Q: How does a small helical binder hold a surface where greasy helical side chains sit beside charged and polar loops? That is the problem posed by this site on the Rho-GAP domain of rat unconventional myosin-IXa.

Target: VELSRLTSEDRAVPLVVEKLINYIEMHGLYTEGIYRKSGSTNKIKELRQGLDTDAESVNLDDYNIHVIASVFKQWLRDLPNPLMTFELYEEFLRAMGLQERKETIRGVYSVIDQLSRTHLSTLERLIFHLVRIALQEDTNRMSANALAIVFAPCILRCPDTTDPLQSVQDISKTTTCVELIVVEQMNKY

Starting minibinder, 66 residues: SHRRLAQLARIGEIRAETADPNRRKQIQAFVPAYYGLEIDVFDESLSPEELFDKVFGEAEQVLRDN

This is the structural model for those sequences.
């Protein structure tokens, strides 16, 4: 289901996103390896189906935190248009190719500003969430780099290309792009 | 198909060429996400080499099955 179908003028961020993030912030900020460890495949499938059927009725207390985190990553990955969009993918990569760090940061944020309201608001919610997790790195062992490694493949995805070499070359840039956004938001405060 | 065989060959090259521990960690997390696999990338019961090999083995199986 496209992100725009899950939002409205009164709800810029999908209910599923708010529900999962709120739970993980309440119960998972101090969990070692949050988002890096995986949960049971059968439980992940069960929770996905429950959220797709009626997200409001799902009781997240029934699930291990790693299952919940895996479901959230998978939910992001399964968006028909990724959170940072196919349309802007090459623009993000182009910004990461700039020579000076200051130009790179400016370029990345310029591309972010081109996102639609729903994609921008949802990305913003996610980035602040990742910042909160990274601030607890001493306990959860998840740095901004570690979070970027696991989230970039979910949210900054290459358009359908048949060039495996391109995908490998992109991993460093897409990971560093997401890491840069998290770090820049951490440094603002 | 020719595309699938090319993808398998390229994966094998990446596996053989990637010696840097940090780069291996990035690939190790990326591959499951890219191919839709649920692998415990923190599985401490496996050596780093065994875990890297498991990730690639499962990815290669997906390519062969599709």
């Amino acid at each position: 289901v496209e992100l725009s179908r899950l939002t409205s003028e009164d709800r810029a961020v999908p209910l599923v996103v708010e529900k999962l993030i709120n739970y993980i912030e309440m119960h998972g900020l101090y969990t070692e390896g949050i988002y890096r460890k995986s949960g049971s495949t059968n439980k992940i499938k069960e929770l996905r189906q429950g959220l797709d059927t009626d997200a409001e009725s799902v009781n997240l207390d029934d699930y291990n935190i790693h299952v919940i985190a895996s479901v959230f990553k998978q939910w992001l990955r399964d968006l028909p248009n990724p959170l940072m969009t196919f349309e802007l993918y090459e623009e993000f990569l182009r910004a990461m190719g700039l020579q000076e760090r200051k130009e790179t940061i400016r370029g990345v944020y310029s591309v972010i500003d081109q996102l639609s309201r729903t994609h921008l608001s949802t990305l913003e919610r996610l980035i602040f969430h990742l910042v909160r997790i990274a601030l607890q790195e001493d306990t959860n062992r998840m740095s901004a780099n570690a979070l970027a490694i696991v989230f970039a493949p979910c949210i900054l995805r290459c358009p359908d290309t048949t060039d495996p070499l391109q995908s490998v070359q992109d991993i460093s840039k897409t990971t560093t792009c997401v890491e840069l956004i998290v770090v820049e938001q951490m440094n603002k405060y | 198909s020719h595309r699938r065989l090319a993808q398998l060959a390229r994966i094998g090259e990446i596996r053989a060429e990637t010696a840097d521990p940090n780069r291996r960690k990035q690939i190790q997390a990326f591959v499951p996400a890219y191919y839709g696999l649920e692998i415990d990338v923190f599985d401490e019961s496996l050596s780093p080499e065994e875990l890297f090999d498991k990730v690639f083995g499962e990815a290669e199986q997906v390519l062969r099955d599709n």

A: It has to cover the nonpolar patches without stranding polar groups. All structures and binding outcomes here come from computer models, not measurements. Residues are the binder's unless marked as the target's, and the parent is the best design so far.

Q: Take F to V at position 30, Y to F at 35 and P to E at 48. F30, in helix 2, rests on target P153 and I171; the others make no lasting contact. This variant and the parent are predicted to bind about equally: true or false?

A: False; it is predicted to bind worse, with no reliable pose. Valine may be too short to replace the ring, but the swaps can't be judged separately.

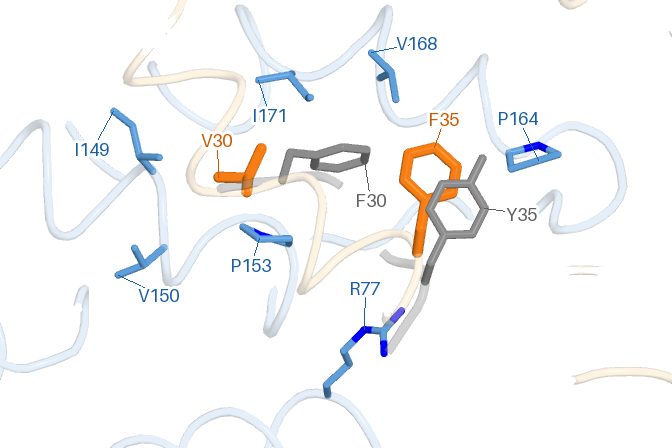
F to V at 30 and Y to F at 35 near target R77, P153 and I171, with old side chains gray, new ones orange and target residues blue. The close-ups each come from a single predicted structure, whose polar contacts are dashed; only those that persist from model to model count as bonds in the text.

Q: Loop residue G36 grazes target R77. Does G to L at position 36 strengthen predicted binding?

A: No, it weakens, and the placement is uncertain. The loop may need glycine's flexibility or small size.

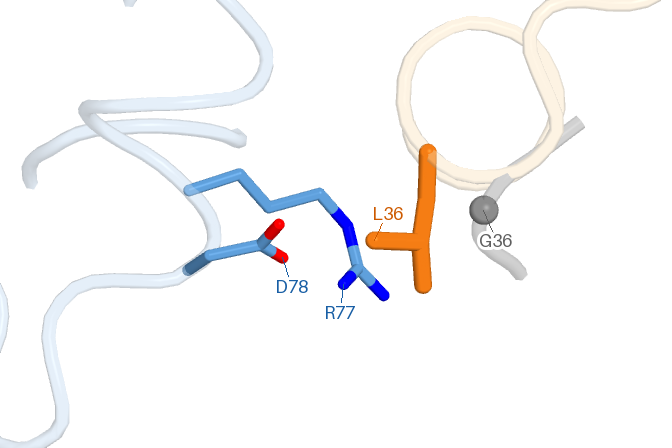
G to L at 36, overlaid on the parent's pose, beside target R77 and D78.

Q: L8, in helix 1, has no lasting target contact. What happens to predicted binding with L to I at position 8?

A: It gets weaker, with no dependable pose. The contacts don't explain why.

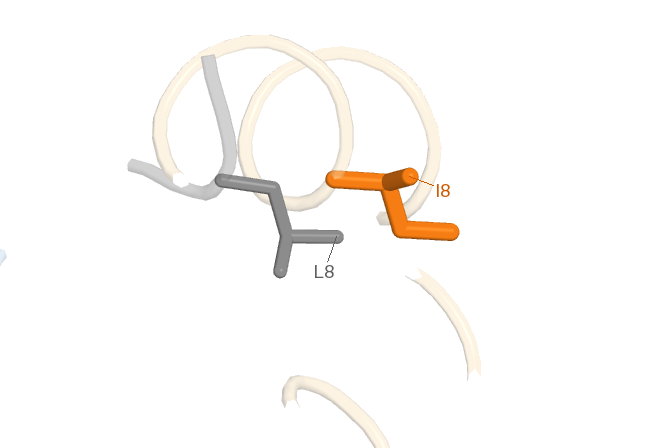
L to I at 8, with no target residue near enough to draw.

Q: With F to N at position 30 replacing the ring against target P153 and I171, would the modelled grip loosen?

A: Yes, and the pose is unreliable. A small polar amide probably covers this greasy patch poorly.

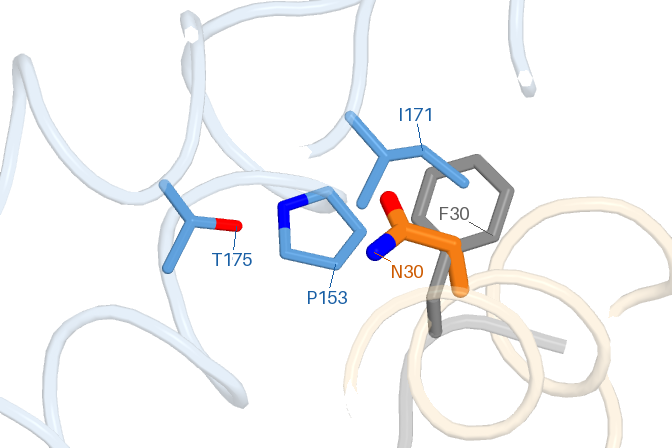
F to N at 30 beside target P153, I171 and T175.

Q: Y34, in helix 2, brushes target R77. I'm tempted to drop Y to D at position 34. Would I miss a better binder?

A: No, predicted binding declines, with no settled pose. Any attraction to the arginine apparently fails to repay losing the ring.

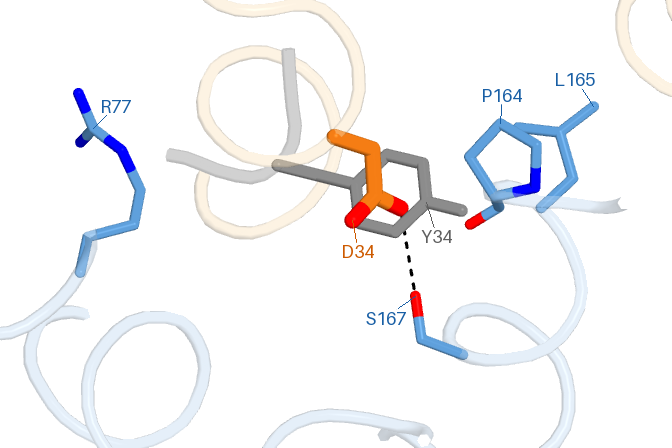
Y to D at 34 near target R77, P164 and L165.

Q: Consider E to K at position 17, F to V at 30 and Y to F at 34. E17, in helix 1, has no regular partner; F30 meets target P153 and I171, and Y34 skims target R77. Is predicted binding about equal to the parent's?

A: No, it is worse, and the pose is doubtful. Shrinking F30 is again a suspect, though not isolated.

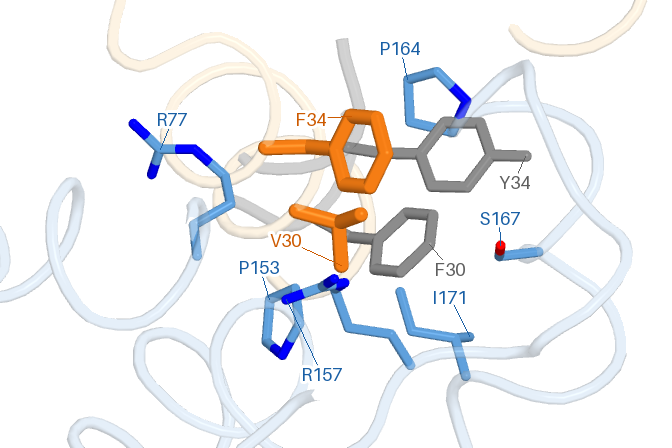
F to V at 30 and Y to F at 34 near target R77, P153 and I171.

Q: R10, in helix 1, grazes target L165. In the loop, E38 hydrogen-bonds to target S38 and leans on target I44, while I39 brushes target S38. Do R to G at position 10, E to L at 38 and I to F at 39 strengthen predicted binding?

A: No, it weakens, without a trustworthy pose. Glycine may loosen the helix, and leucine cannot make glutamate's hydrogen bond, but neither is tested alone.

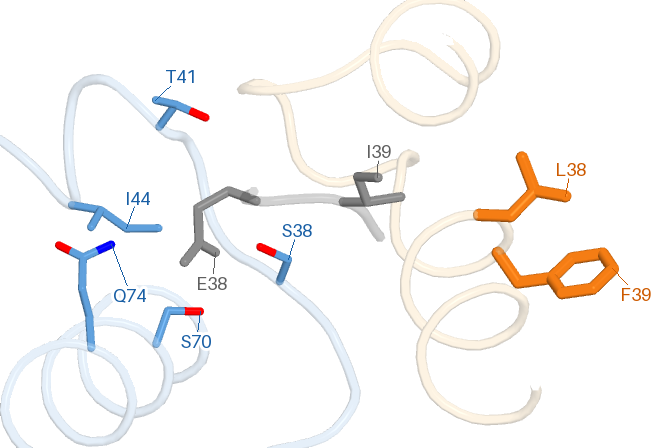
E to L at 38 and I to F at 39, overlaid on the parent's pose, near target S38, I44 and S70.

Q: What happens with G to Y at position 36, where glycine just reaches target R77?

A: Predicted binding weakens, and the placement is unclear. Like leucine, tyrosine may crowd or strain the loop.

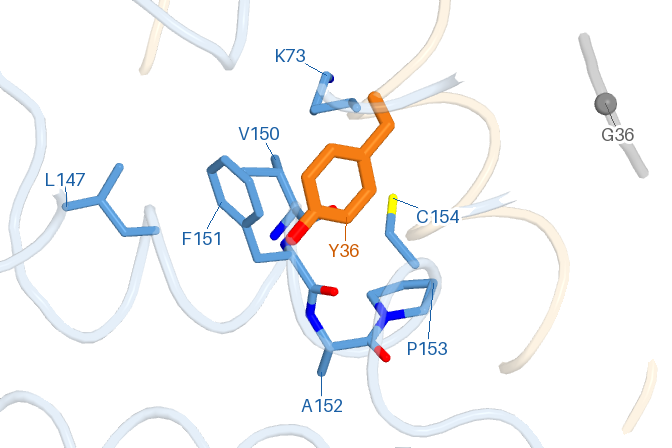
G to Y at 36, overlaid on the parent's pose, near target K73, V150 and P153.

Q: Take L to I at position 8, V to I at 31 in helix 2, and S to D at 45 in the loop. None of the old residues holds a target contact. Would this variant lose grip?

A: No, its predicted grip tightens greatly, and it becomes the parent. The new residues make no lasting contact either, but Q7 gains a hydrogen bond to the backbone of target T162, and I11 settles on target P164 and V168. The swaps may reposition the helices. Since isoleucine at 8 alone fared worse, the gain seems to need one or both companions.

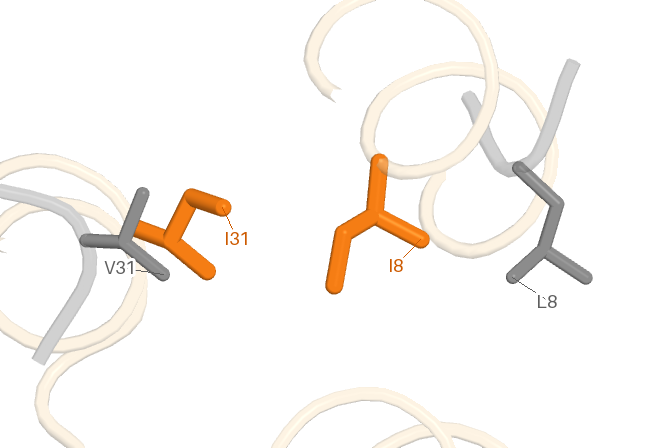
L to I at 8 and V to I at 31, with the earlier binder overlaid on the variant's pose and no target residue near enough to draw.

Q: R15, in helix 1, has no regular target partner. Would skipping R to F at position 15 mean missing a better binder?

A: Yes, it is predicted to bind better and becomes the parent. F15 has no lasting contact, but A29 now rests on target I149, while E44 comes near the like-charged target E32. The benefit is presumably indirect.

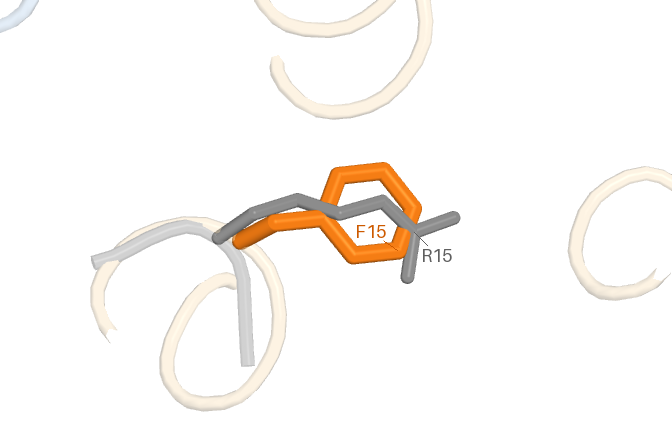
R to F at 15, with no target residue near enough to draw.

Q: Y35, in helix 2, now grazes target P164. Claim: Y to R at position 35 leaves predicted binding about equal. True or false?

A: False; it is far worse, with no reliable pose. The ring may support the binder's shape in a way a flexible, charged chain cannot.

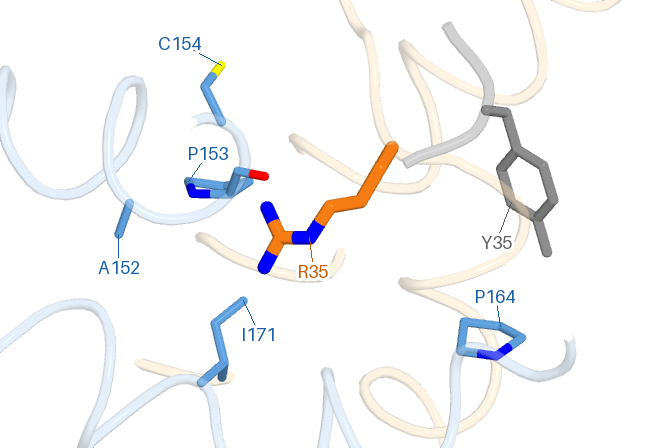
Y to R at 35, overlaid on the parent's pose, near target P153, P164 and I171.

Q: Does Y to F at position 35, the same residue beside target P164, strengthen predicted binding?

A: No, it weakens. F35 brushes target R77 instead. Helix 1 gains contacts with target T161, P164 and L165, but I11 leaves target V168, and Q26 leaves target I149 and T175. The hydroxyl, as well as the ring, may help set the binder's position.

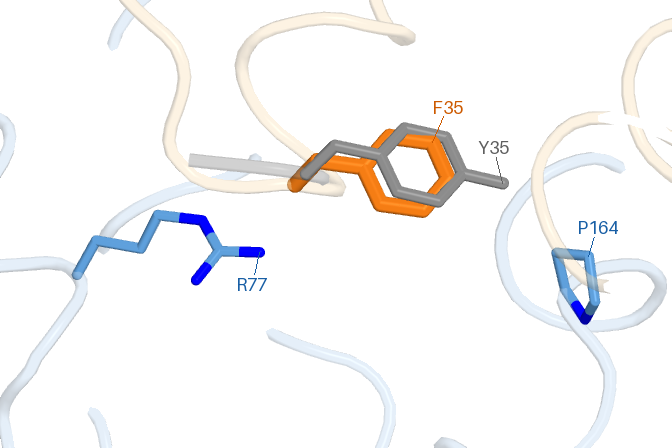
Y to F at 35 beside target R77 and P164.

Q: I27, in helix 2, presses on target V168. Y34 now hydrogen-bonds to the backbone of target T161 and covers target P164. Loop residue D40 touches target K37 and bonds to the backbone of target S38. What happens with I to V at position 27, Y to E at 34 and D to S at 40?

A: Predicted binding gets much weaker. V27 hardly reaches target V168. E34 keeps target P164 and bonds through its backbone to target R77, but loses target T161. S40 preserves the old contacts, so suspicion falls on the other swaps.

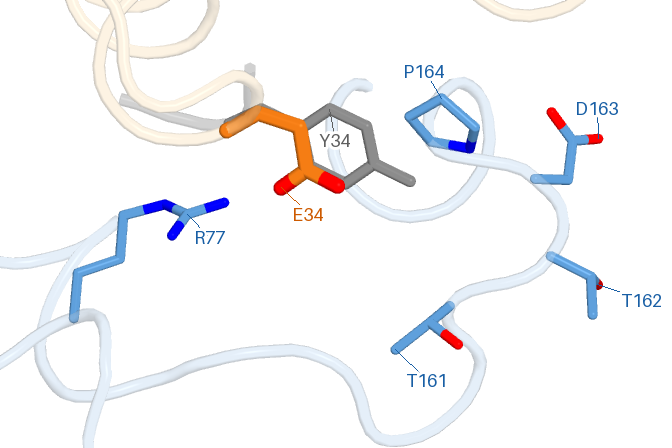
Y to E at 34 near target R77, T161 and P164.

Q: R10 now forms a salt bridge with target D163. Would R to F at position 10 loosen the modelled grip?

A: Yes, greatly. F10 lies against target L165, but the bridge goes, as do I27's contact with target V168 and D40's bond to target S38. A greasy contact seems a poor substitute for a polar, positive side chain beside this acidic loop.

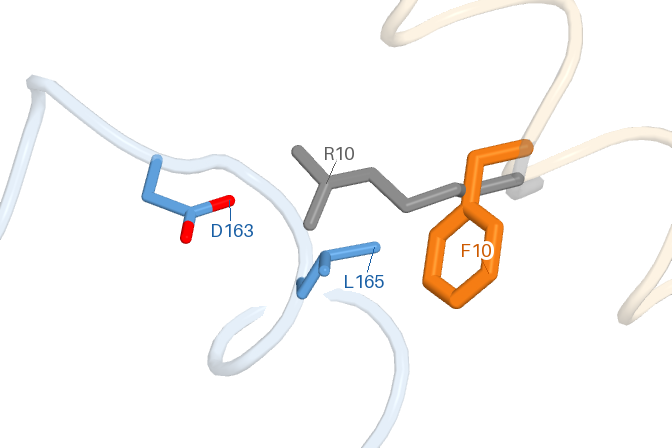
R to F at 10 beside target D163 and L165.

Q: Q7, in helix 1, bonds to the backbone of target T162 and touches target P164. If I drop Q to E at position 7, do I miss a better binder?

A: No, predicted binding is about the same, so the parent stays. E7 keeps target P164 but loses the bond, while R23 gains one to target S172. Either these balance or the lost bond matters little.

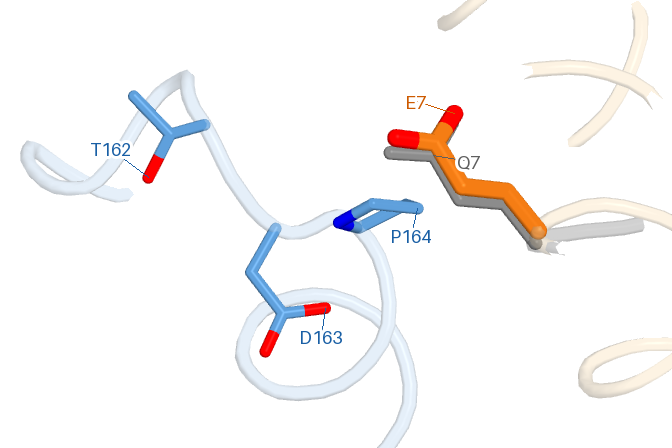
Q to E at 7 beside target T162, D163 and P164.

Q: Combine Q to E at position 7, R to L at 23 and Y to L at 34. Q7, R23 in helix 2, and Y34 bond to the backbones of target T162, V168 and T161 respectively; Q7 and Y34 also touch target P164. Predicted binding is about equal: true or false?

A: False; it is far worse. All those bonds disappear. E7 and L34 keep target P164, and L23 meets target S172, but I11, I27 and A29 lose contacts with target P164, V168 and I149. The glutamate was harmless alone, which points to the leucines or the combination.

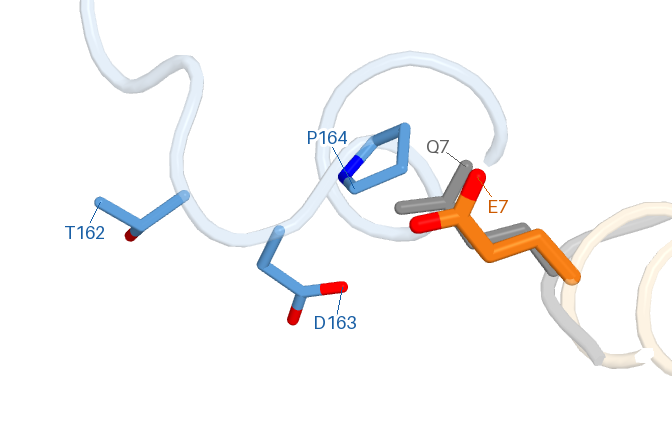
Q to E at 7 in the combined variant, beside target T162, D163 and P164.

Q: Does R to L at position 23 alone, replacing the arginine bonded to the backbone of target V168, strengthen predicted binding?

A: Yes, and it becomes the parent. L23 rests on target S172, Q7 reaches target D163, K25 meets target I149, and Q26 bonds to target T175. D40 loses its bond to target S38, but E44 escapes target E32. Compact leucine may let helix 2 sit more snugly. This makes losing Y34 the likeliest problem in the previous variant.

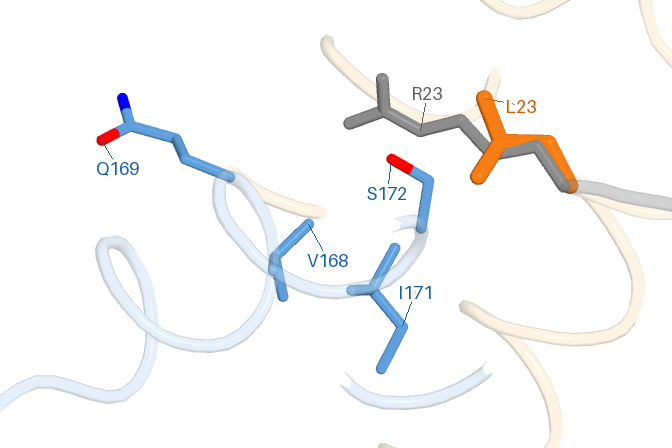
R to L at 23 beside target V168, I171 and S172.

Q: Which design comes out best overall?

A: This one, carrying I8, F15, L23, I31 and D45. It is predicted to bind far better than the start, with a confidently modelled interface.

Final design: SHRRLAQIARIGEIFAETADPNLRKQIQAFIPAYYGLEIDVFDEDLSPEELFDKVFGEAEQVLRDN

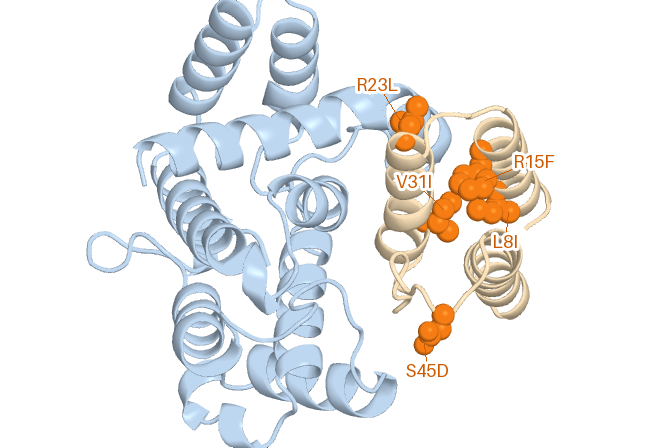
The whole final complex, with the target pale blue, the binder pale orange and side chains that differ from the start as orange spheres.

Q: What does this target want from a binder?

A: The predictions favor nonpolar cover for target P164, V168, I171 and I149, supplied by I11, I14, I27, A29 and the large ring of F30, with leucine at 23 against target S172. They favor tyrosine at 34, which both covers target P164 and bonds to the target backbone. Polar partners line the edges: R3 and Q7 at target T162, Q26 at target T175, E38 at target S70, and salt bridges from D40 and E44 to target R36 and R141. Arginine is preferred at 10, although in the final model it lies on target L165 without its salt bridge.

They disfavor shrinking F30, replacing Y34 or Y35, and adding bulk at G36. Positions without direct contact matter too, since most of the retained swaps appear to help indirectly.